The target was a DUF433 domain-containing protein from Halobacteriales.

Target sequence: MAEIVSTPEVLGGKPRIEGRRIGVHQVVSLVVDGNLMPEEMAVRYDLELADIHRAITYYYDNPEEIRAVQKRRQENIENADPIRPEDLGIEPRDTADPKPRSDD

Starting minibinder: MDEKEIEEFFEELLAAGDDEEKIDKIINKYGEEKFYKLQKRLVKRLAKKHAGDEEVLELLLEANQAVFDFMKTDSLDNIYRAIRKIRKIQ

Modelled complex:
């Protein structure tokens, strides 16, 4: 029976399923916020269904903690400014032309 | 100095390869935000070194995208993919 643990050396100390590098926030994002059924997640990640429900229960007992993890990741995503082809000296062949003015 | 830190970061990544514990240690050492910024600087440095080599530059774009996917998913498979692309350049 896996518990929910937090250890600094795995996932930066985020709450996770014991013995796995699968965080409660990942379960919440896929199952609670998304459309993945718990049974589908169990097959995809080779998890016991009970462990998925234990993670969801942890979220319902600690919603501010898990939402803070999600918020920090979303902020990191929004601030990431991913590299574009032109930043590396690659000319984007499909995007160099002036935009047509017909689609308003 | 930023250049020495980028070189140390690069050496750590190559040594870690697909070793989960070593990759987690690198991420914990820098934090996720700085990890991403360091890999961006590494990609840009390598792109300057390989200017005009479109095959290499595409690998570098893919490596940066893979690390961005890691930031979205927390899945280390994305980091392993990024390292494999960087290794093809060596």
């Amino acid at each position: 029976m896996a518990e929910i643990v937090s250890t600094p050396e795995v996932l930066g100390g985020k709450p996770r399923i014991e013995g796995r590098r699968i965080g409660v926030h990942q379960v919440v994002s896929l199952v609670v916020d998304g459309n993945l059924m718990p049974e589908e997640m169990a097959v995809r990640y080779d998890l016991e269904l009970a462990d998925i429900h234990r993670a969801i229960t942890y979220y319902y007992d600690n919603p501010e903690e898990i939402r803070a993890v999600q918020k920090r990741r979303q902020e990191n995503i929004e601030n990431a400014d991913p590299i574009r082809p032109e930043d590396l000296g690659i000319e984007p062949r499909d995007t160099a032309d002036p935009k047509p003015r017909s689609d308003d | 100095m930023d250049e020495k830190e980028i070189e140390e970061f690069f050496e750590e990544l190559l040594a870690a390869g697909d070793d989960e514990e070593k990759i987690d240690k690198i991420i914990n050492k820098y934090g996720e935000e700085k990890f991403y910024k360091l890999q961006k600087r590494l990609v840009k440095r390598l792109a300057k070194k390989h200017a005009g080599d479109e095959e290499v530059l595409e690998l570098l774009l893919e490596a940066n995208q893979a690390v961005f996917d890691f930031m979205k998913t927390d899945s280390l498979d994305n980091i392993y993919r990024a390292i494999r692309k960087i290794r093809k350049i060596q």

All structures and binding outcomes here were computed, and none was tested experimentally.

## Mutant 1: D24W+L61I

The binder's Asp24, in helix 2, formed a salt bridge with target Arg21, while Leu61, in helix 4, nestled among target Ile83, Arg84, Pro85, Leu88 and Ile90. These replacements seemed to hurt predicted binding badly. Trp24 lay against target Leu11, Ile61 reached only Pro85 and Leu88, and binder Asp74 lost its salt bridges to target Lys14 and Arg21. Either replacement could have been responsible.

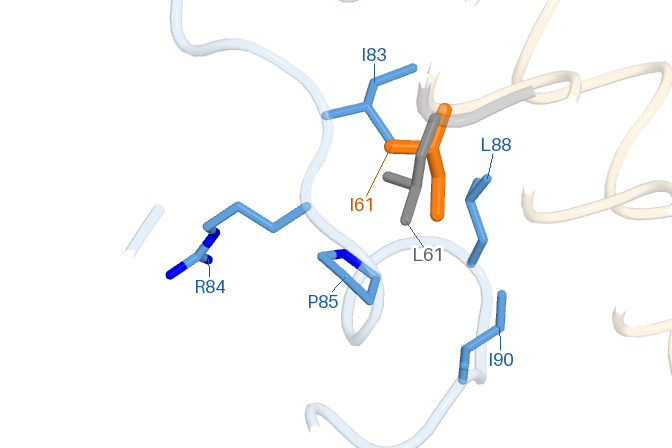
L61I, with the old side chain gray, the new one orange, and target Ile83, Arg84, Pro85, Leu88 and Ile90 blue. These views use one predicted model apiece and draw its polar contacts as dashes; only those that persist from model to model count as bonds in the text.

## Mutant 2: F70N

Phe70, in helix 4, hydrogen-bonded through its backbone to target Arg73. Relative to the current lead, still the starting design, predicted binding deteriorated sharply. The binder could not be placed reliably, and a backbone bond does not explain why the side chain mattered.

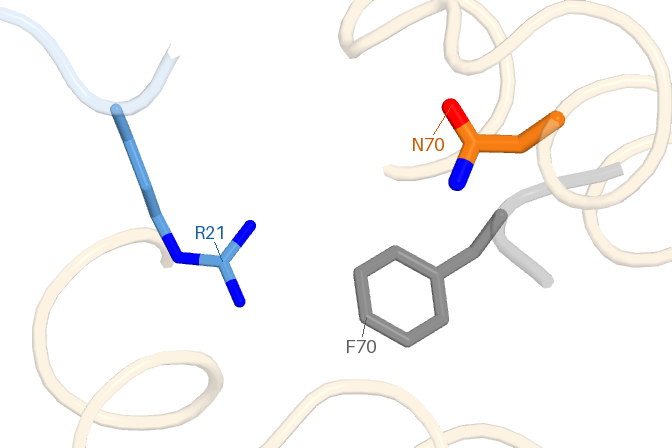
F70N with target Arg21.

## Mutant 3: L57M+S75P

Leu57, in helix 4, rested against target Ile90, and the binder's loop residue Ser75 grazed target Arg21. The prediction was that this mutant might well bind far less tightly than the current lead. No dependable arrangement emerged to show why.

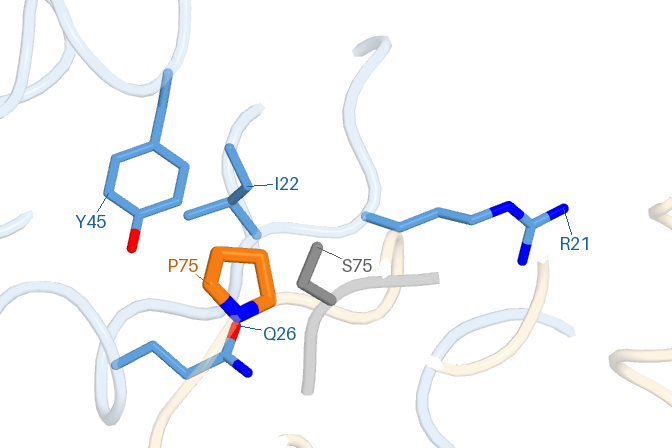
S75P with target Arg21, Ile22, Gln26 and Tyr45.

## Mutant 4: D24N+L76Q

The binder's Asp24 and, from helix 5, Leu76 both touched target Arg21. Versus the current lead, this was probably a much weaker binder, as modelled. Its placement was uncertain, but removing both charge and hydrophobic support around Arg21 was a plausible cause.

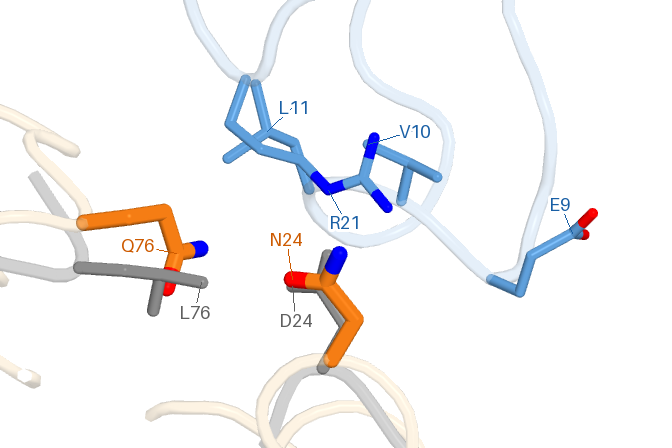
D24N+L76Q with target Glu9, Val10, Leu11 and Arg21.

## Mutant 5: L57Y+E58F

In helix 4, Leu57 contacted target Ile90, which neighboring Glu58 only brushed. This mutant was predicted to bind less tightly than the current lead. Tyr57 reached target Leu88 and bonded to the Ile90 backbone, but Phe58 found no lasting partner. Binder Leu61 left target Ile83, and binder Asp74 lost its salt bridge to target Arg21, perhaps outweighing the gains.

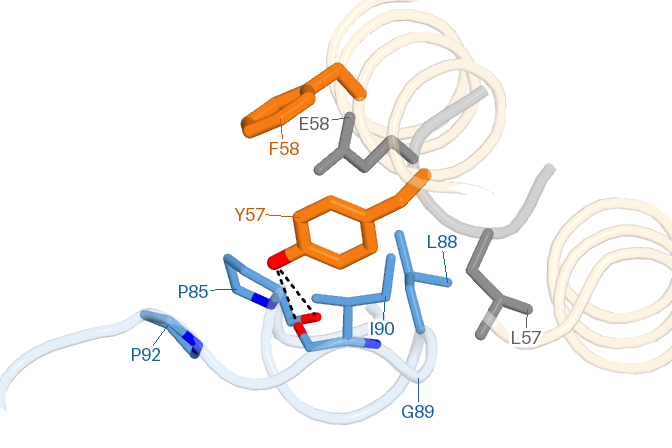
L57Y+E58F with target Pro85, Leu88, Gly89, Ile90 and Pro92.

## Mutant 6: N64Y

Asn64, in helix 4, lay against target Ile83 and hydrogen-bonded to its backbone. Computed binding to the target was far weaker than the current lead's. Tyr64 kept those interactions and added target Pro82, but binder Phe68 lost Pro82 and binder Leu61 lost Ile83. The ring probably crowded its neighbors.

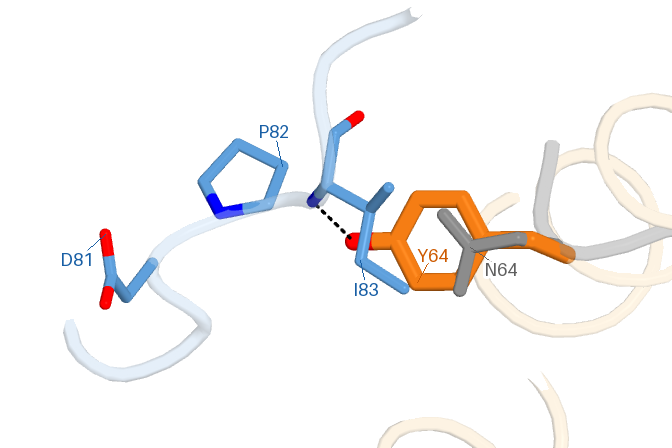
N64Y with target Asp81, Pro82 and Ile83.

## Mutant 7: E54Q+S75D

Glu54, in helix 4, formed a salt bridge with target Arg93, while binder Ser75 skimmed target Arg21. The pair seemed to help predicted binding and became the current lead. Gln54 hydrogen-bonded to the backbone of target Gly89, and Asp75 just reached target Gln26. A neutral amide may have suited the target loop better, though neither replacement was tested alone.

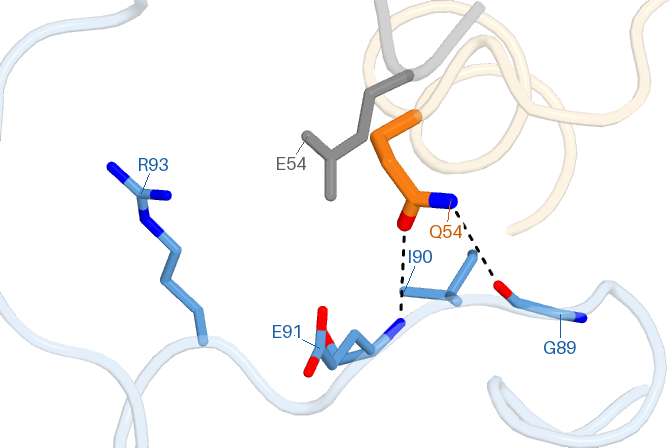
E54Q with target Gly89, Ile90, Glu91 and Arg93.

## Mutant 8: E12Q+E58R

Glu12, in helix 1, had no persistent target contact, and binder Glu58 now leaned on target Ile90. Relative to the current lead, predicted binding improved, and both replacements were kept. Arg58 retained Ile90 and bonded to the backbone of target Glu91, which binder Gln54 now touched too. Gln12 remained unengaged, making arginine the likelier, though unproven, contributor.

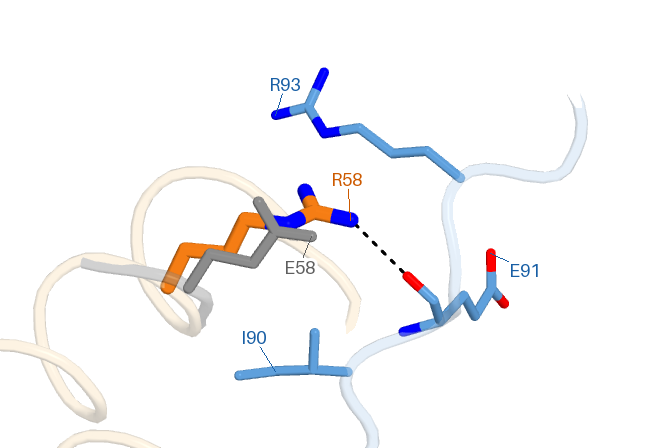
E58R with target Ile90, Glu91 and Arg93.

## Mutant 9: M71L

Met71, in helix 4, touched target Asn76, Ile77 and Ala80, and its backbone bonded to target Arg73. Taken alone, this replacement might well tighten binding over the current lead, the prediction suggested, and it was carried forward. Leu71 kept only the backbone bond, so the contacts did not explain the gain.

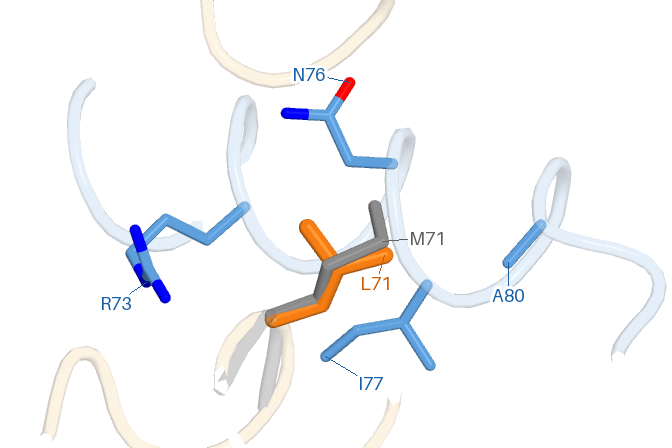
M71L with target Arg73, Asn76, Ile77 and Ala80.

## Mutant 10: Y36R

Tyr36, in helix 3, sat against target Ala80. Versus the current lead, this was probably by far the weaker binder in the prediction. Arg36 still touched Ala80, and binder Asp75 gained a bond to target Tyr45. However, binder Asn28, Glu32 and Lys40 lost polar links to target Pro8, Lys14 and Ala80, respectively. A positive charge one turn from Lys40 may have unsettled this face.

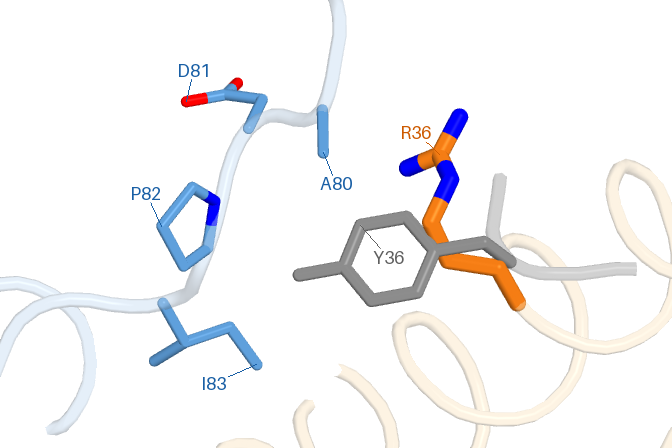
Y36R with target Ala80, Asp81, Pro82 and Ile83.

## Mutant 11: A47M

Ala47, in helix 3, met target Leu88. The mutant was expected to bind less tightly than the current lead. Met47 also reached target Ile83, but binder Val43 lost Leu88, and binder Gln54 and Arg58 loosened their hold on the same loop. The extra bulk probably nudged that loop away.

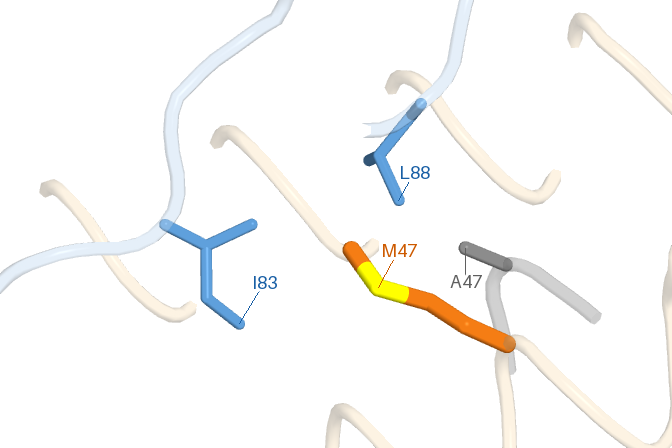
A47M with target Ile83 and Leu88.

## Mutant 12: Y36F+F70Y

Binder Tyr36 touched target Ala80, and the backbone of binder Phe70 bonded to target Arg73. Modelled binding to the target was weaker than the current lead's. Phe36 added target Pro82, while Tyr70 bonded to target Arg21, which lost its salt bridge with binder Asp74. The new hydroxyl may have competed for Arg21, though the two replacements could not be separated.

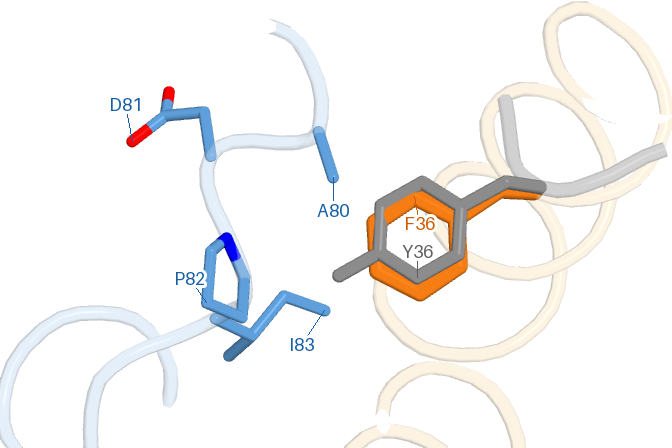
Y36F with target Ala80, Asp81, Pro82 and Ile83.

## Mutant 13: Y36N+K72Q

Binder Tyr36 rested on target Ala80, and Lys72, in helix 4, on target Ile77. Together, the replacements seemed to hurt predicted binding. Asn36 hydrogen-bonded to the Ala80 backbone, and Gln72 kept Ile77. That bond perhaps failed to make up for the ring's packing, although K72Q could also have contributed.

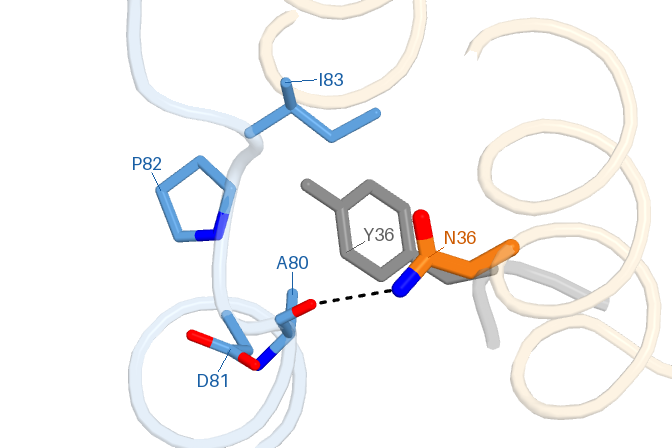
Y36N with target Ala80, Asp81, Pro82 and Ile83.

## Mutant 14: R58E+D75Y

Binder Arg58 touched target Ile90 and the like-charged Arg93 and bonded to the Glu91 backbone. Binder Asp75 grazed target Gln26 and Tyr45. Relative to the current lead, predicted binding deteriorated. Yet Glu58 formed a salt bridge with Arg93, and Tyr75 settled against Gln26 and bonded to Tyr45. Losing the Glu91 backbone bond may have mattered more, but the tyrosine could not be ruled out.

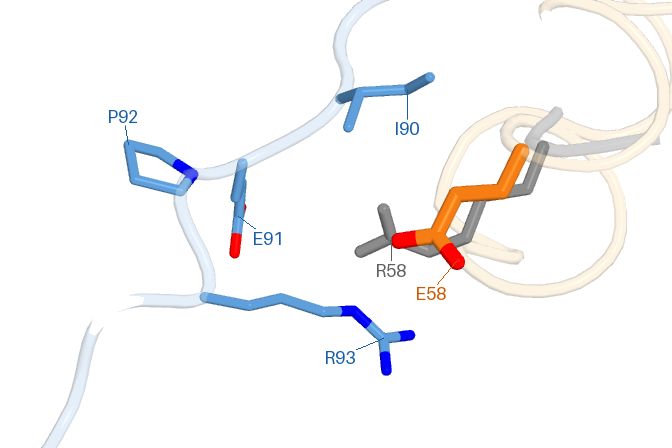
R58E with target Ile90, Glu91, Pro92 and Arg93.

## Mutant 15: D24Y+L71S

Binder Asp24 paired with target Arg21 and bonded to the backbone of target Leu11, while the backbone of binder Leu71 held target Arg73. As computed, this mutant might well bind far less tightly than the current lead. Tyr24 left Arg21 to lie against target Leu11 and Gly12, and Ser71 touched target Ile77. Binder Glu20 and Glu32 gained polar contacts, but binder Asn28 and Lys40 lost some, suggesting a shifted interface.

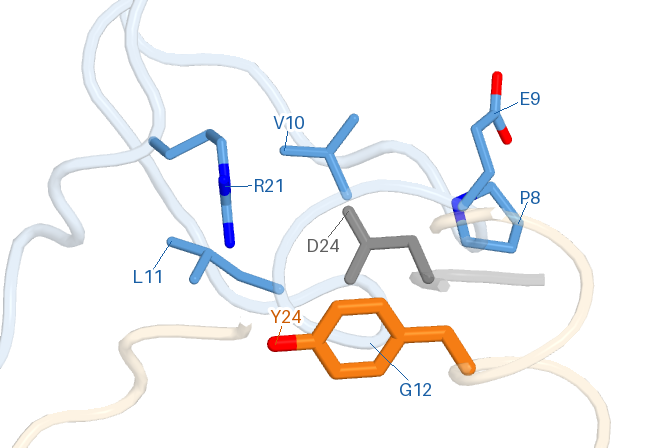
D24Y with target Pro8, Leu11, Gly12 and Arg21.

## Mutant 16: L57F

Binder Leu57 lay against target Ile90. Versus the current lead, the modelled mutant was probably a far weaker binder. Phe57 kept Ile90, but binder Gln54 lost its bond to target Gly89, and binder Arg58 lost target Ile90 and Glu91. Despite gains elsewhere, the ring apparently displaced its neighbors from the loop.

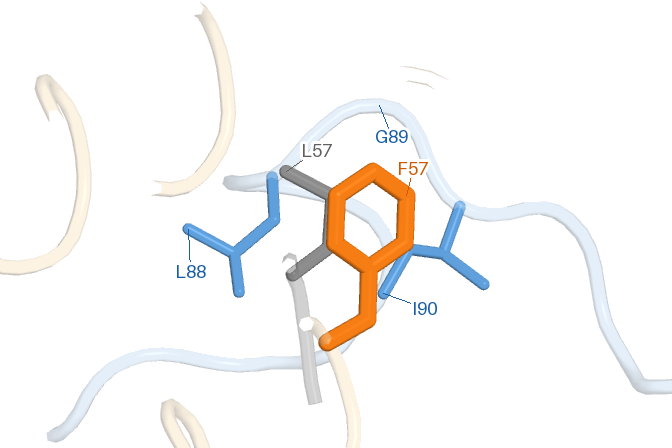
L57F with target Leu88, Gly89 and Ile90.

## The resulting design

The best design was mutant 9, carrying E12Q+E54Q+E58R+M71L+S75D, with predicted binding far better than the starting design's.

Final sequence: MDEKEIEEFFEQLLAAGDDEEKIDKIINKYGEEKFYKLQKRLVKRLAKKHAGDQEVLRLLLEANQAVFDFLKTDDLDNIYRAIRKIRKIQ

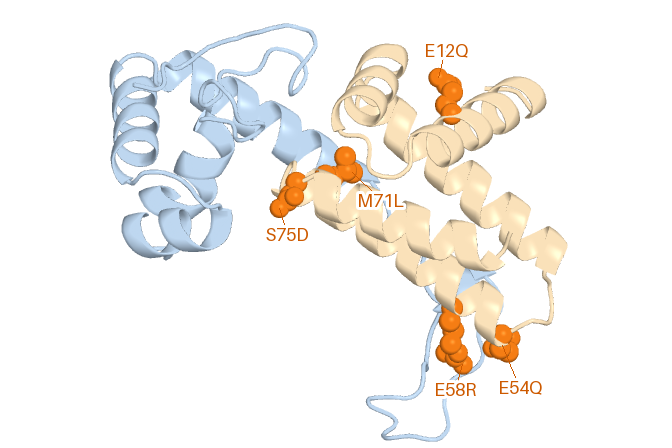
The final complex, with the target pale blue, the binder pale orange and the replaced side chains as orange spheres.

## What this target wants

The predictions favored acidic binder residues facing the target's basic patch: Asp24 at Arg21, Glu32 at Lys14 and Arg73, and Asp74 amid all of them. Every mutant lacking Asp24 fared much worse, although each carried a second replacement.

Along the target's stretch from Ala80 to Ile90, they favored snug packing from binder Tyr36, Val43, a small Ala47, aliphatic Leu57 and Leu61, and Phe68. Binder Lys40, Gln54, Arg58 and Asn64 supplied hydrogen bonds to the target backbone there and at Glu91. Elsewhere in helix 4, phenylalanine was preferred to asparagine at position 70, and leucine to methionine at 71.

The predictions argued against arginine at binder position 36 and extra bulk at 47, 57 or 64, where larger side chains kept or added contacts of their own while their neighbors lost theirs.